User: The target is a response regulator from Spirosoma, possibly just one domain of it: METYVVNRSIVILVIENNPDQQLLIGYSLRTSIPQAKLNFATTANEALRYLYECSAGQLPCPKLILLNTHPSQGESGWQLLKELRTRYPRLPVLVLSAQHDPDFIRQSYEFGANSFIVKPQNLEGWELQFKRLAIYWLGVVTLPPAY

The starting design is a 75-residue minibinder: QTIDEAKVEVDKIERDFKEGKDPDKVLRAAIQQRAFARAPLRTANPEEARRLHALNRILRPIAIALEAIIERLNQ

Predicted structure:
């Protein structure tokens, strides 16, 4: 069998409403984790509907969620995080934001984030962050270099 | 990066796309130019803002088309 199909797909749900950010995140994830399949949701309702359908067996369930948040969203940004943690406690939610304020980061963990990723300033930074994500959260690489 | 330098880079990206050059390299250049190198629109005068918006309107469909092509090739 010259080509083997790895039948296991790793689904990542990305909650991001900005289409330029979706292109950036999509490019960076596919470059860093080529076996991942990405699904985008632009709203909380769209994300929750997708998760309901996957738990009912109608769609593949994601292995993790990337949730974009910004302080300008106020409490509504955290409401989705709380609901995800309540309804899907075994599904990791990684918060993704340009904000670096320690109080904002602490709030994300108080509302149930499993990790917080500060948006990098260049493509190399995005690729490195997503390779680290793959190792830690998805188990995609068995041994890092230099170990 | 100045607006004139951005225009030169966008023109190169558009030419490379139309000529069917290496789609991954063209996509990377388009994302880099669009996401990280454009001048801030908030401080631009109206003519500068029109030029910046025109450059972004060129790049977005190129990036979408190449992303779809590359995704299909990689399965």
């Amino acid at each position: 069998m010259e080509t083997y199909v790895v039948n296991r797909s790793i689904v990542i749900l990305v909650i991001e409403n900005n289409p330029d950010q979706q292109l950036l995140i999509g490019y960076s994830l596919r470059t860093s984790i080529p076996q991942a399949k990405l699904n985008f949701a632009t709203t909380a309702n769209e994300a929750l509907r997708y998760l309901y359908e996957c738990s009912a067996g109608q769609l593949p369930c994601p292995k993790l969620i990337l949730l974009n948040t910004h302080p300008s969203q106020g409490e509504s940004g955290w409401q989705l995080l709380k609901e995800l943690r309540t309804r899907y406690p075994r599904l990791p939610v990684l918060v993704l934001s340009a904000q670096h304020d320690p109080d904002f980061i602490r709030q994300s963990y108080e509302f149930g984030a499993n990790s917080f990723i500060v948006k990098p300033q260049n493509l190399e930074g995005w690729e490195l962050q997503f390779k680290r994500l793959a190792i830690y959260w998805l188990g995609v690489v068995t041994l890092p270099p230099a170990y | 990066q100045t607006i004139d330098e951005a225009k030169v880079e966008v023109d190169k990206i558009e030419r490379d796309f139309k000529e069917g050059k290496d789609p991954d390299k063209v996509l990377r250049a388009a994302i880099q130019q669009r996401a990280f190198a454009r001048a801030p629109l908030r401080t631009a005068n109206p003519e500068e803002a029109r030029r910046l918006h025109a450059l972004n309107r060129i790049l977005r469909p190129i990036a979408i088309a190449l992303e779809a092509i590359i995704e299909r090739l990689n399965q």

Which site are we looking at?

Reply: A mostly helical surface of the target, with Pro19, Asp20, Leu23, Leu24, Gly26, Tyr27 and Arg30 in one stretch and residues from Pro120 to Glu127 in another. All structures and changes in binding here are computed, not measured. Each replacement is compared with the reference, the best design so far.

User: What does arginine 28 to tyrosine do in the binder's second helix?

Reply: Arg28 has no assignable contacts, because the starting design has no reliable placement on the target. The variant comes out behind in the prediction and is no more settled.

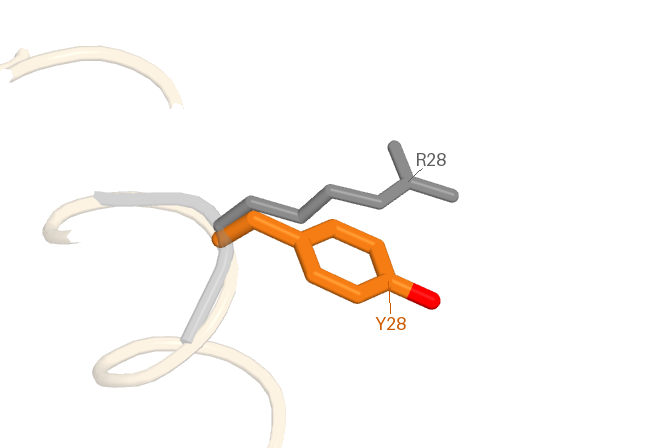
Arginine 28 to tyrosine, with the old side chain gray and the new one orange; target residues, blue in these close-ups, are too distant to appear. Throughout, dashed lines are the polar contacts of just the one model drawn; the discussion ignores those that don't recur across predictions.

User: And glutamine 32 to tryptophan, one turn along?

Reply: Gln32 also has no known partner. The replacement is computed to be unfavorable, and the docking stays uncertain.

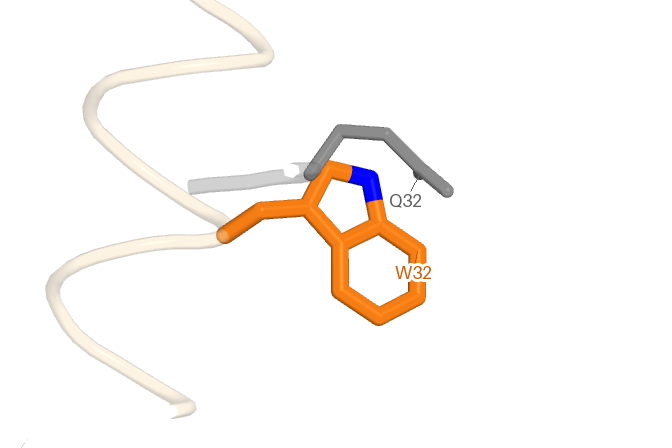
Glutamine 32 to tryptophan, with no target residue near enough to draw.

User: What about arginine 28 to isoleucine?

Reply: From the same unplaced arginine, this underperforms in silico. No dependable interface emerges to explain why.

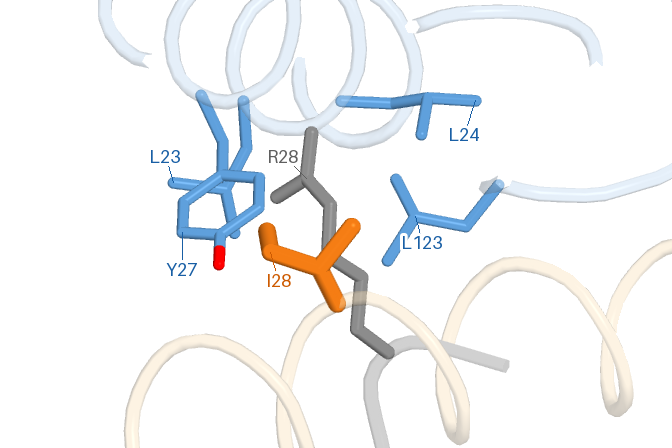
Arginine 28 to isoleucine, with target Leu23, Leu24, Tyr27 and Leu123.

User: Aspartate 24 to tryptophan?

Reply: Asp24, earlier in that helix, has no established contacts. The replacement is expected to hurt, and the large ring leaves the placement unresolved.

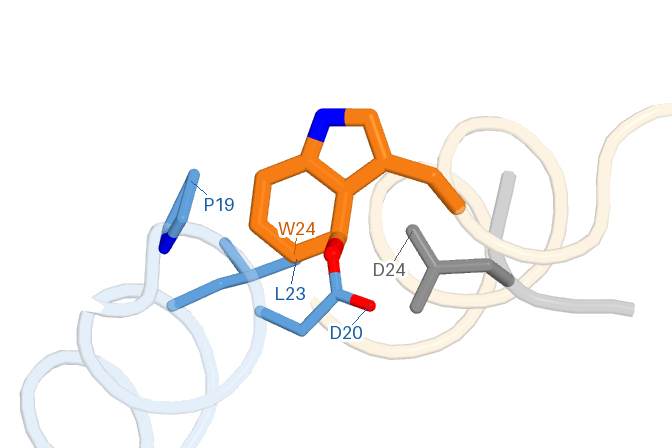
Aspartate 24 to tryptophan, with target Pro19, Asp20 and Leu23.

User: How does leucine 27 to glutamate fare?

Reply: What Leu27 touches is unknown at this stage. Glutamate comes out behind in the prediction, again without a trustworthy pose.

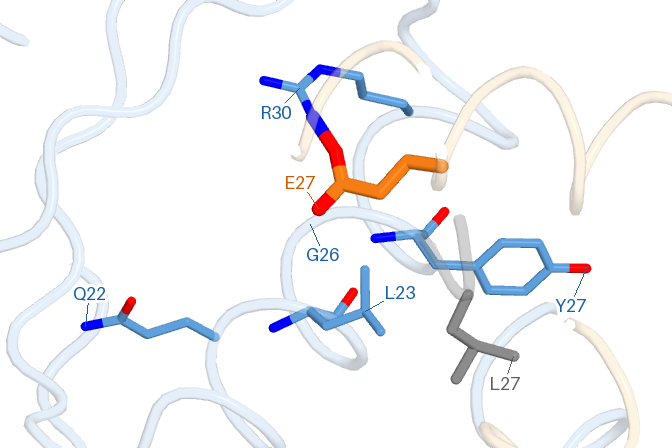
Leucine 27 to glutamate, with target Leu23, Gly26, Tyr27 and Arg30.

User: Suppose the charge is reversed, with arginine 28 to glutamate.

Reply: Arg28 still has no defined partner. The reversal is computed to be unfavorable, with no clear docking to interpret, so the starting design remains the reference.

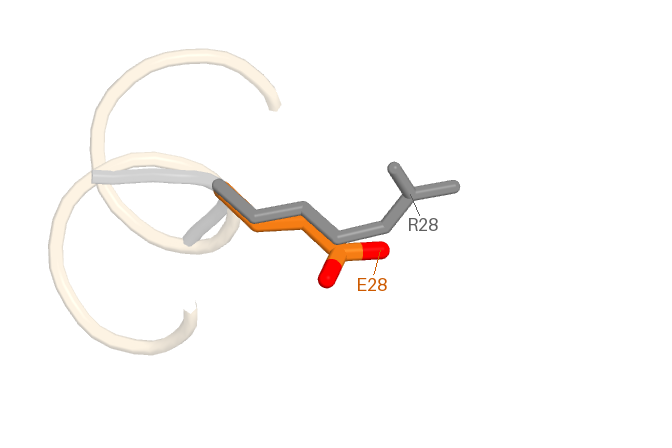
Arginine 28 to glutamate, with no target residue within drawing range.

User: In the third helix, what about glutamate 67 to tyrosine?

Reply: Glu67 has no identifiable contacts either. This variant outperforms the start in silico and becomes the reference. The binder now has a defined pose, with Tyr67 lying against target Leu23, Gly26 and Tyr27 and hydrogen bonding to the Gly26 backbone. Glycine has no side chain, so it probably leaves room for a flat ring between its hydrophobic neighbors.

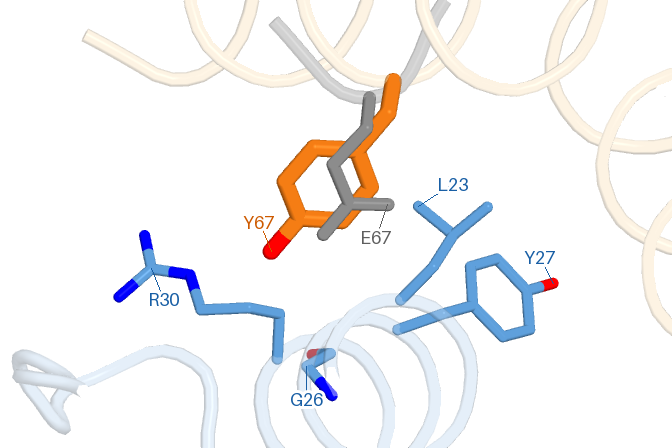
Glutamate 67 to tyrosine, with target Leu23, Gly26, Tyr27 and Arg30.

User: What happens with isoleucine 64 to tyrosine?

Reply: Ile64, a turn away, makes no consistent contact with the target. Tyrosine comes out far ahead in the prediction and joins Tyr67 in the reference. It rests on target Pro19 and Leu23, and hydrogen bonds to the Asp20 side chain and the backbone of Pro19 and Asp20. Its longer reach and polar tip likely account for the gain. Elsewhere, binder Asp24 gains a hydrogen bond to target Tyr27, and binder Ile31 meets Leu23.

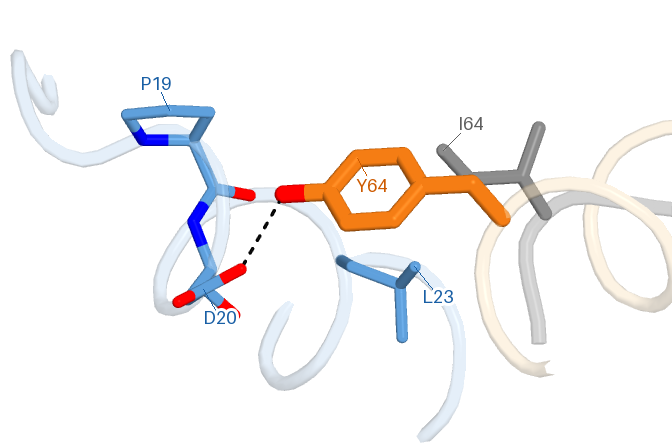
Isoleucine 64 to tyrosine, with target Pro19, Asp20 and Leu23.

User: How about glutamate 71 to glutamine?

Reply: Glu71, in the third helix, forms a salt bridge with target Arg30. The replacement is expected to hurt badly, and the binder loses its defined pose. Glutamine is similar in size but neutral, which suggests that the charge is what counts.

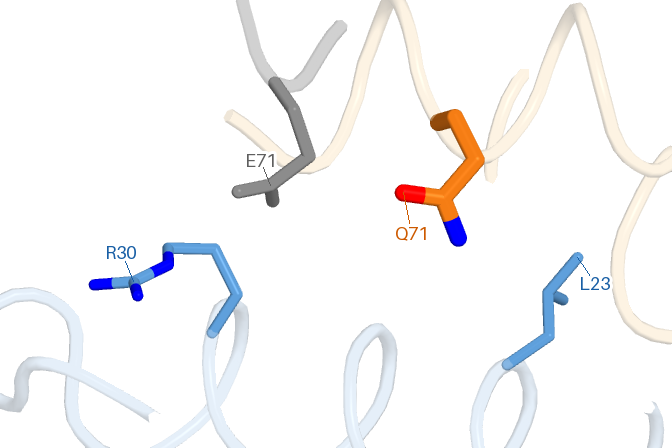
Glutamate 71 to glutamine, with target Leu23 and Arg30.

User: And arginine 60 to leucine?

Reply: Arg60, further back in that helix, pairs with the charge of target Asp20. Leucine underperforms in silico. It only grazes Asp20 and Leu23, and binder Tyr64 loses its hydrogen bonds, although Ile31 picks up target Leu24. The salt bridge may also steady the arrangement that Tyr64 needs.

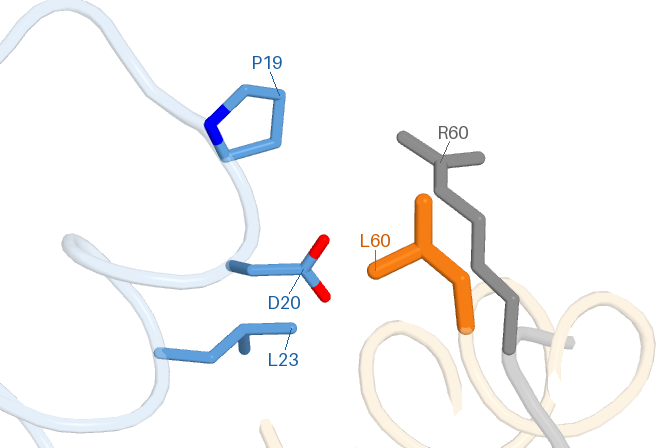
Arginine 60 to leucine, with target Pro19, Asp20 and Leu23.

User: What if this round takes tyrosine 67 to glutamate, its original residue?

Reply: Tyr67 covers target Leu23, Gly26 and Tyr27. The reversion is computed to be unfavorable. Glu67 forms a salt bridge with target Arg30, while binder Asp24 loses its bond to Tyr27. Another ion pair apparently cannot make up for the ring's packing.

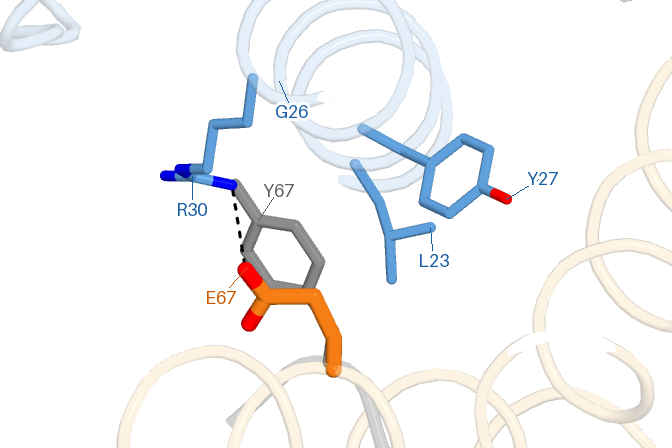
Tyrosine 67 to glutamate, with target Leu23, Gly26, Tyr27 and Arg30.

User: With the present reference, what does arginine 28 to phenylalanine do?

Reply: Arg28 now lies along target Tyr27 and Leu123 and forms salt bridges with Glu124 and Glu127. Phenylalanine comes out far behind in the prediction, and the docking becomes uncertain. A rigid, neutral ring presumably cannot stand in for a flexible chain with a positive tip.

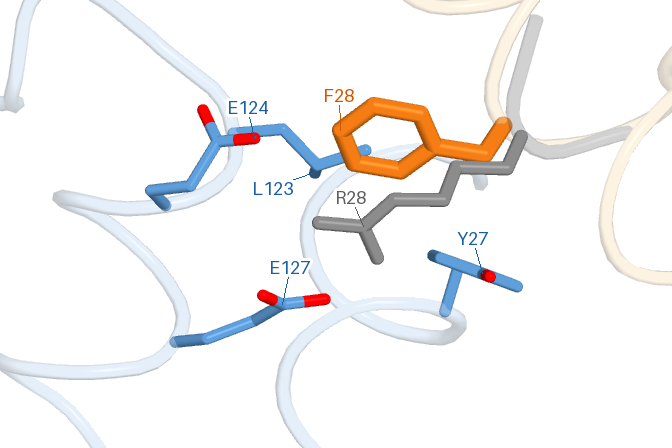
Arginine 28 to phenylalanine, with target Tyr27, Leu123, Glu124 and Glu127.

User: And something small, arginine 28 to alanine?

Reply: This removes the same arginine, with its packing and salt bridges, and is computed to be strongly unfavorable. The binder shifts to another pose, where Ala28 touches target Leu24, Tyr27 and Leu123. Small and large hydrophobic residues both fall short, pointing to a need for the positive charge.

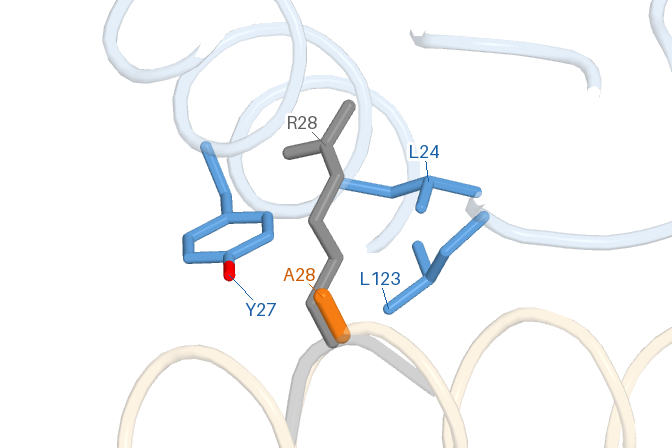
Arginine 28 to alanine, with target Leu24, Tyr27 and Leu123.

User: What about tyrosine 64 to glutamate?

Reply: Tyr64 sits on target Pro19 and Leu23 and hydrogen bonds to Pro19 and Asp20. Glutamate underperforms by a wide margin in silico. It finds no lasting contact, though binder Ile31 gains target Leu24. Like isoleucine, it lacks the ring and hydroxyl, and Asp20 may also repel it.

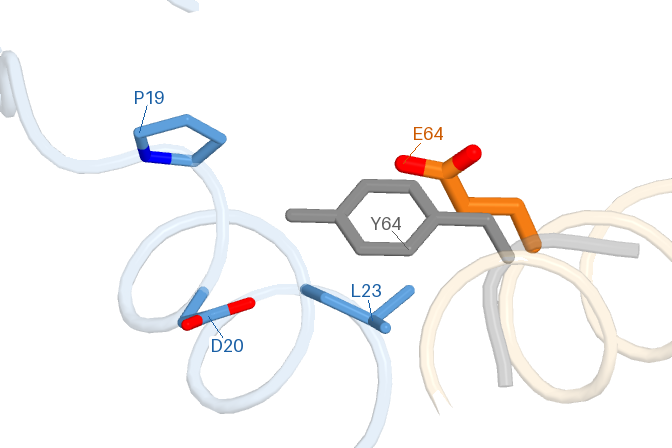
Tyrosine 64 to glutamate, with target Pro19, Asp20 and Leu23.

User: Back in the second helix, arginine 38 to histidine?

Reply: Arg38 has no persistent partner on the target. Histidine is expected to hurt considerably. It just brushes target Asp20, but other contacts move. Binder Phe36 leaves Leu24 and Gln121, and binder Asp24 loses its bond to Tyr27. Meanwhile, binder Gln32 gains Leu123 and Glu124, and Ala35 gains Leu24. The cost may lie in this rearrangement.

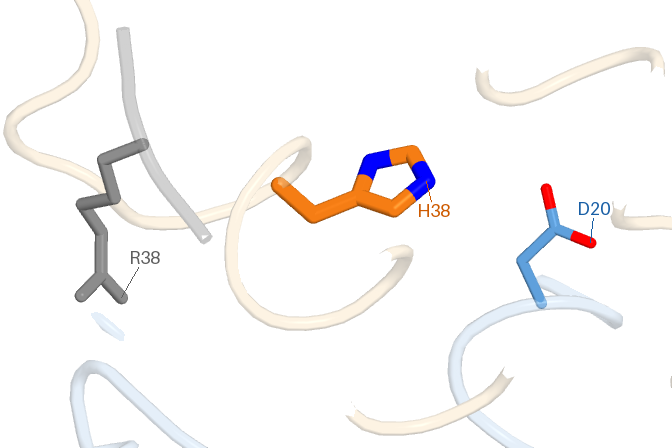
Arginine 38 to histidine, with target Asp20.

User: And arginine 38 to leucine?

Reply: Starting from the same unengaged arginine, leucine comes out ahead in the prediction and is kept. Leu38 makes no regular target contact either, and the bond from binder Asp24 to target Tyr27 disappears, so the contacts do not explain the gain.

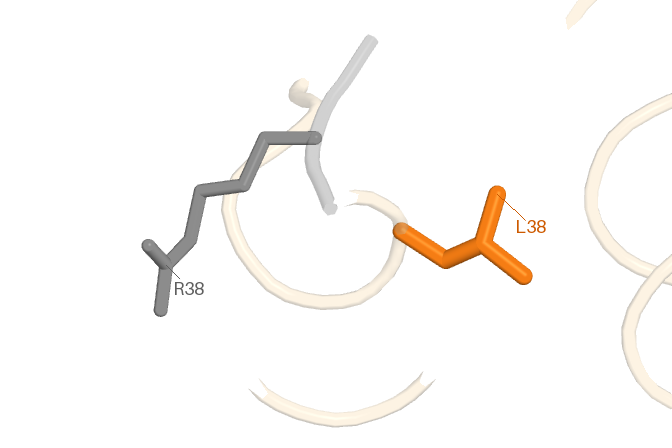
Arginine 38 to leucine, with no target residue close enough to show.

User: Which design is best overall?

Reply: The one combining glutamate 67 to tyrosine, isoleucine 64 to tyrosine and arginine 38 to leucine. It comes out far ahead of the start in the prediction, with a confidently modelled interface.

Its sequence is: QTIDEAKVEVDKIERDFKEGKDPDKVLRAAIQQRAFALAPLRTANPEEARRLHALNRILRPIAYALYAIIERLNQ

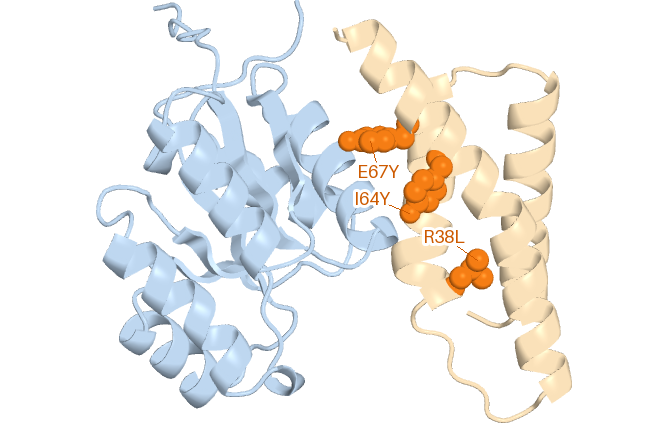
The final complex, with the target pale blue, the binder pale orange and the side chains that differ from the start as orange spheres.

User: So what does this target want from a binder?

Reply: The predictions favor a hydrophobic center bordered by matched charges. On the binder's third helix, they favor tyrosine at 64, packing against target Leu23 and hydrogen bonding to Pro19 and Asp20, and tyrosine at 67, over Leu23, Gly26 and Tyr27. On the second helix, Leu27 and Ile31 meet target Tyr27, and Phe36 sits among Leu24, Leu123 and Trp126, though Ile31 and Phe36 are never varied.

Around that center, the predictions favor binder Arg28 facing Glu124 and Glu127, Arg60 facing Asp20, and Glu71 facing Arg30. Binder Arg34 also pairs with Asp20 but is untested. Leucine is preferred at 38, for unclear reasons. The changes to avoid are removing the charge at 28, 60 or 71, putting glutamate in place of either tyrosine, and placing histidine at 38.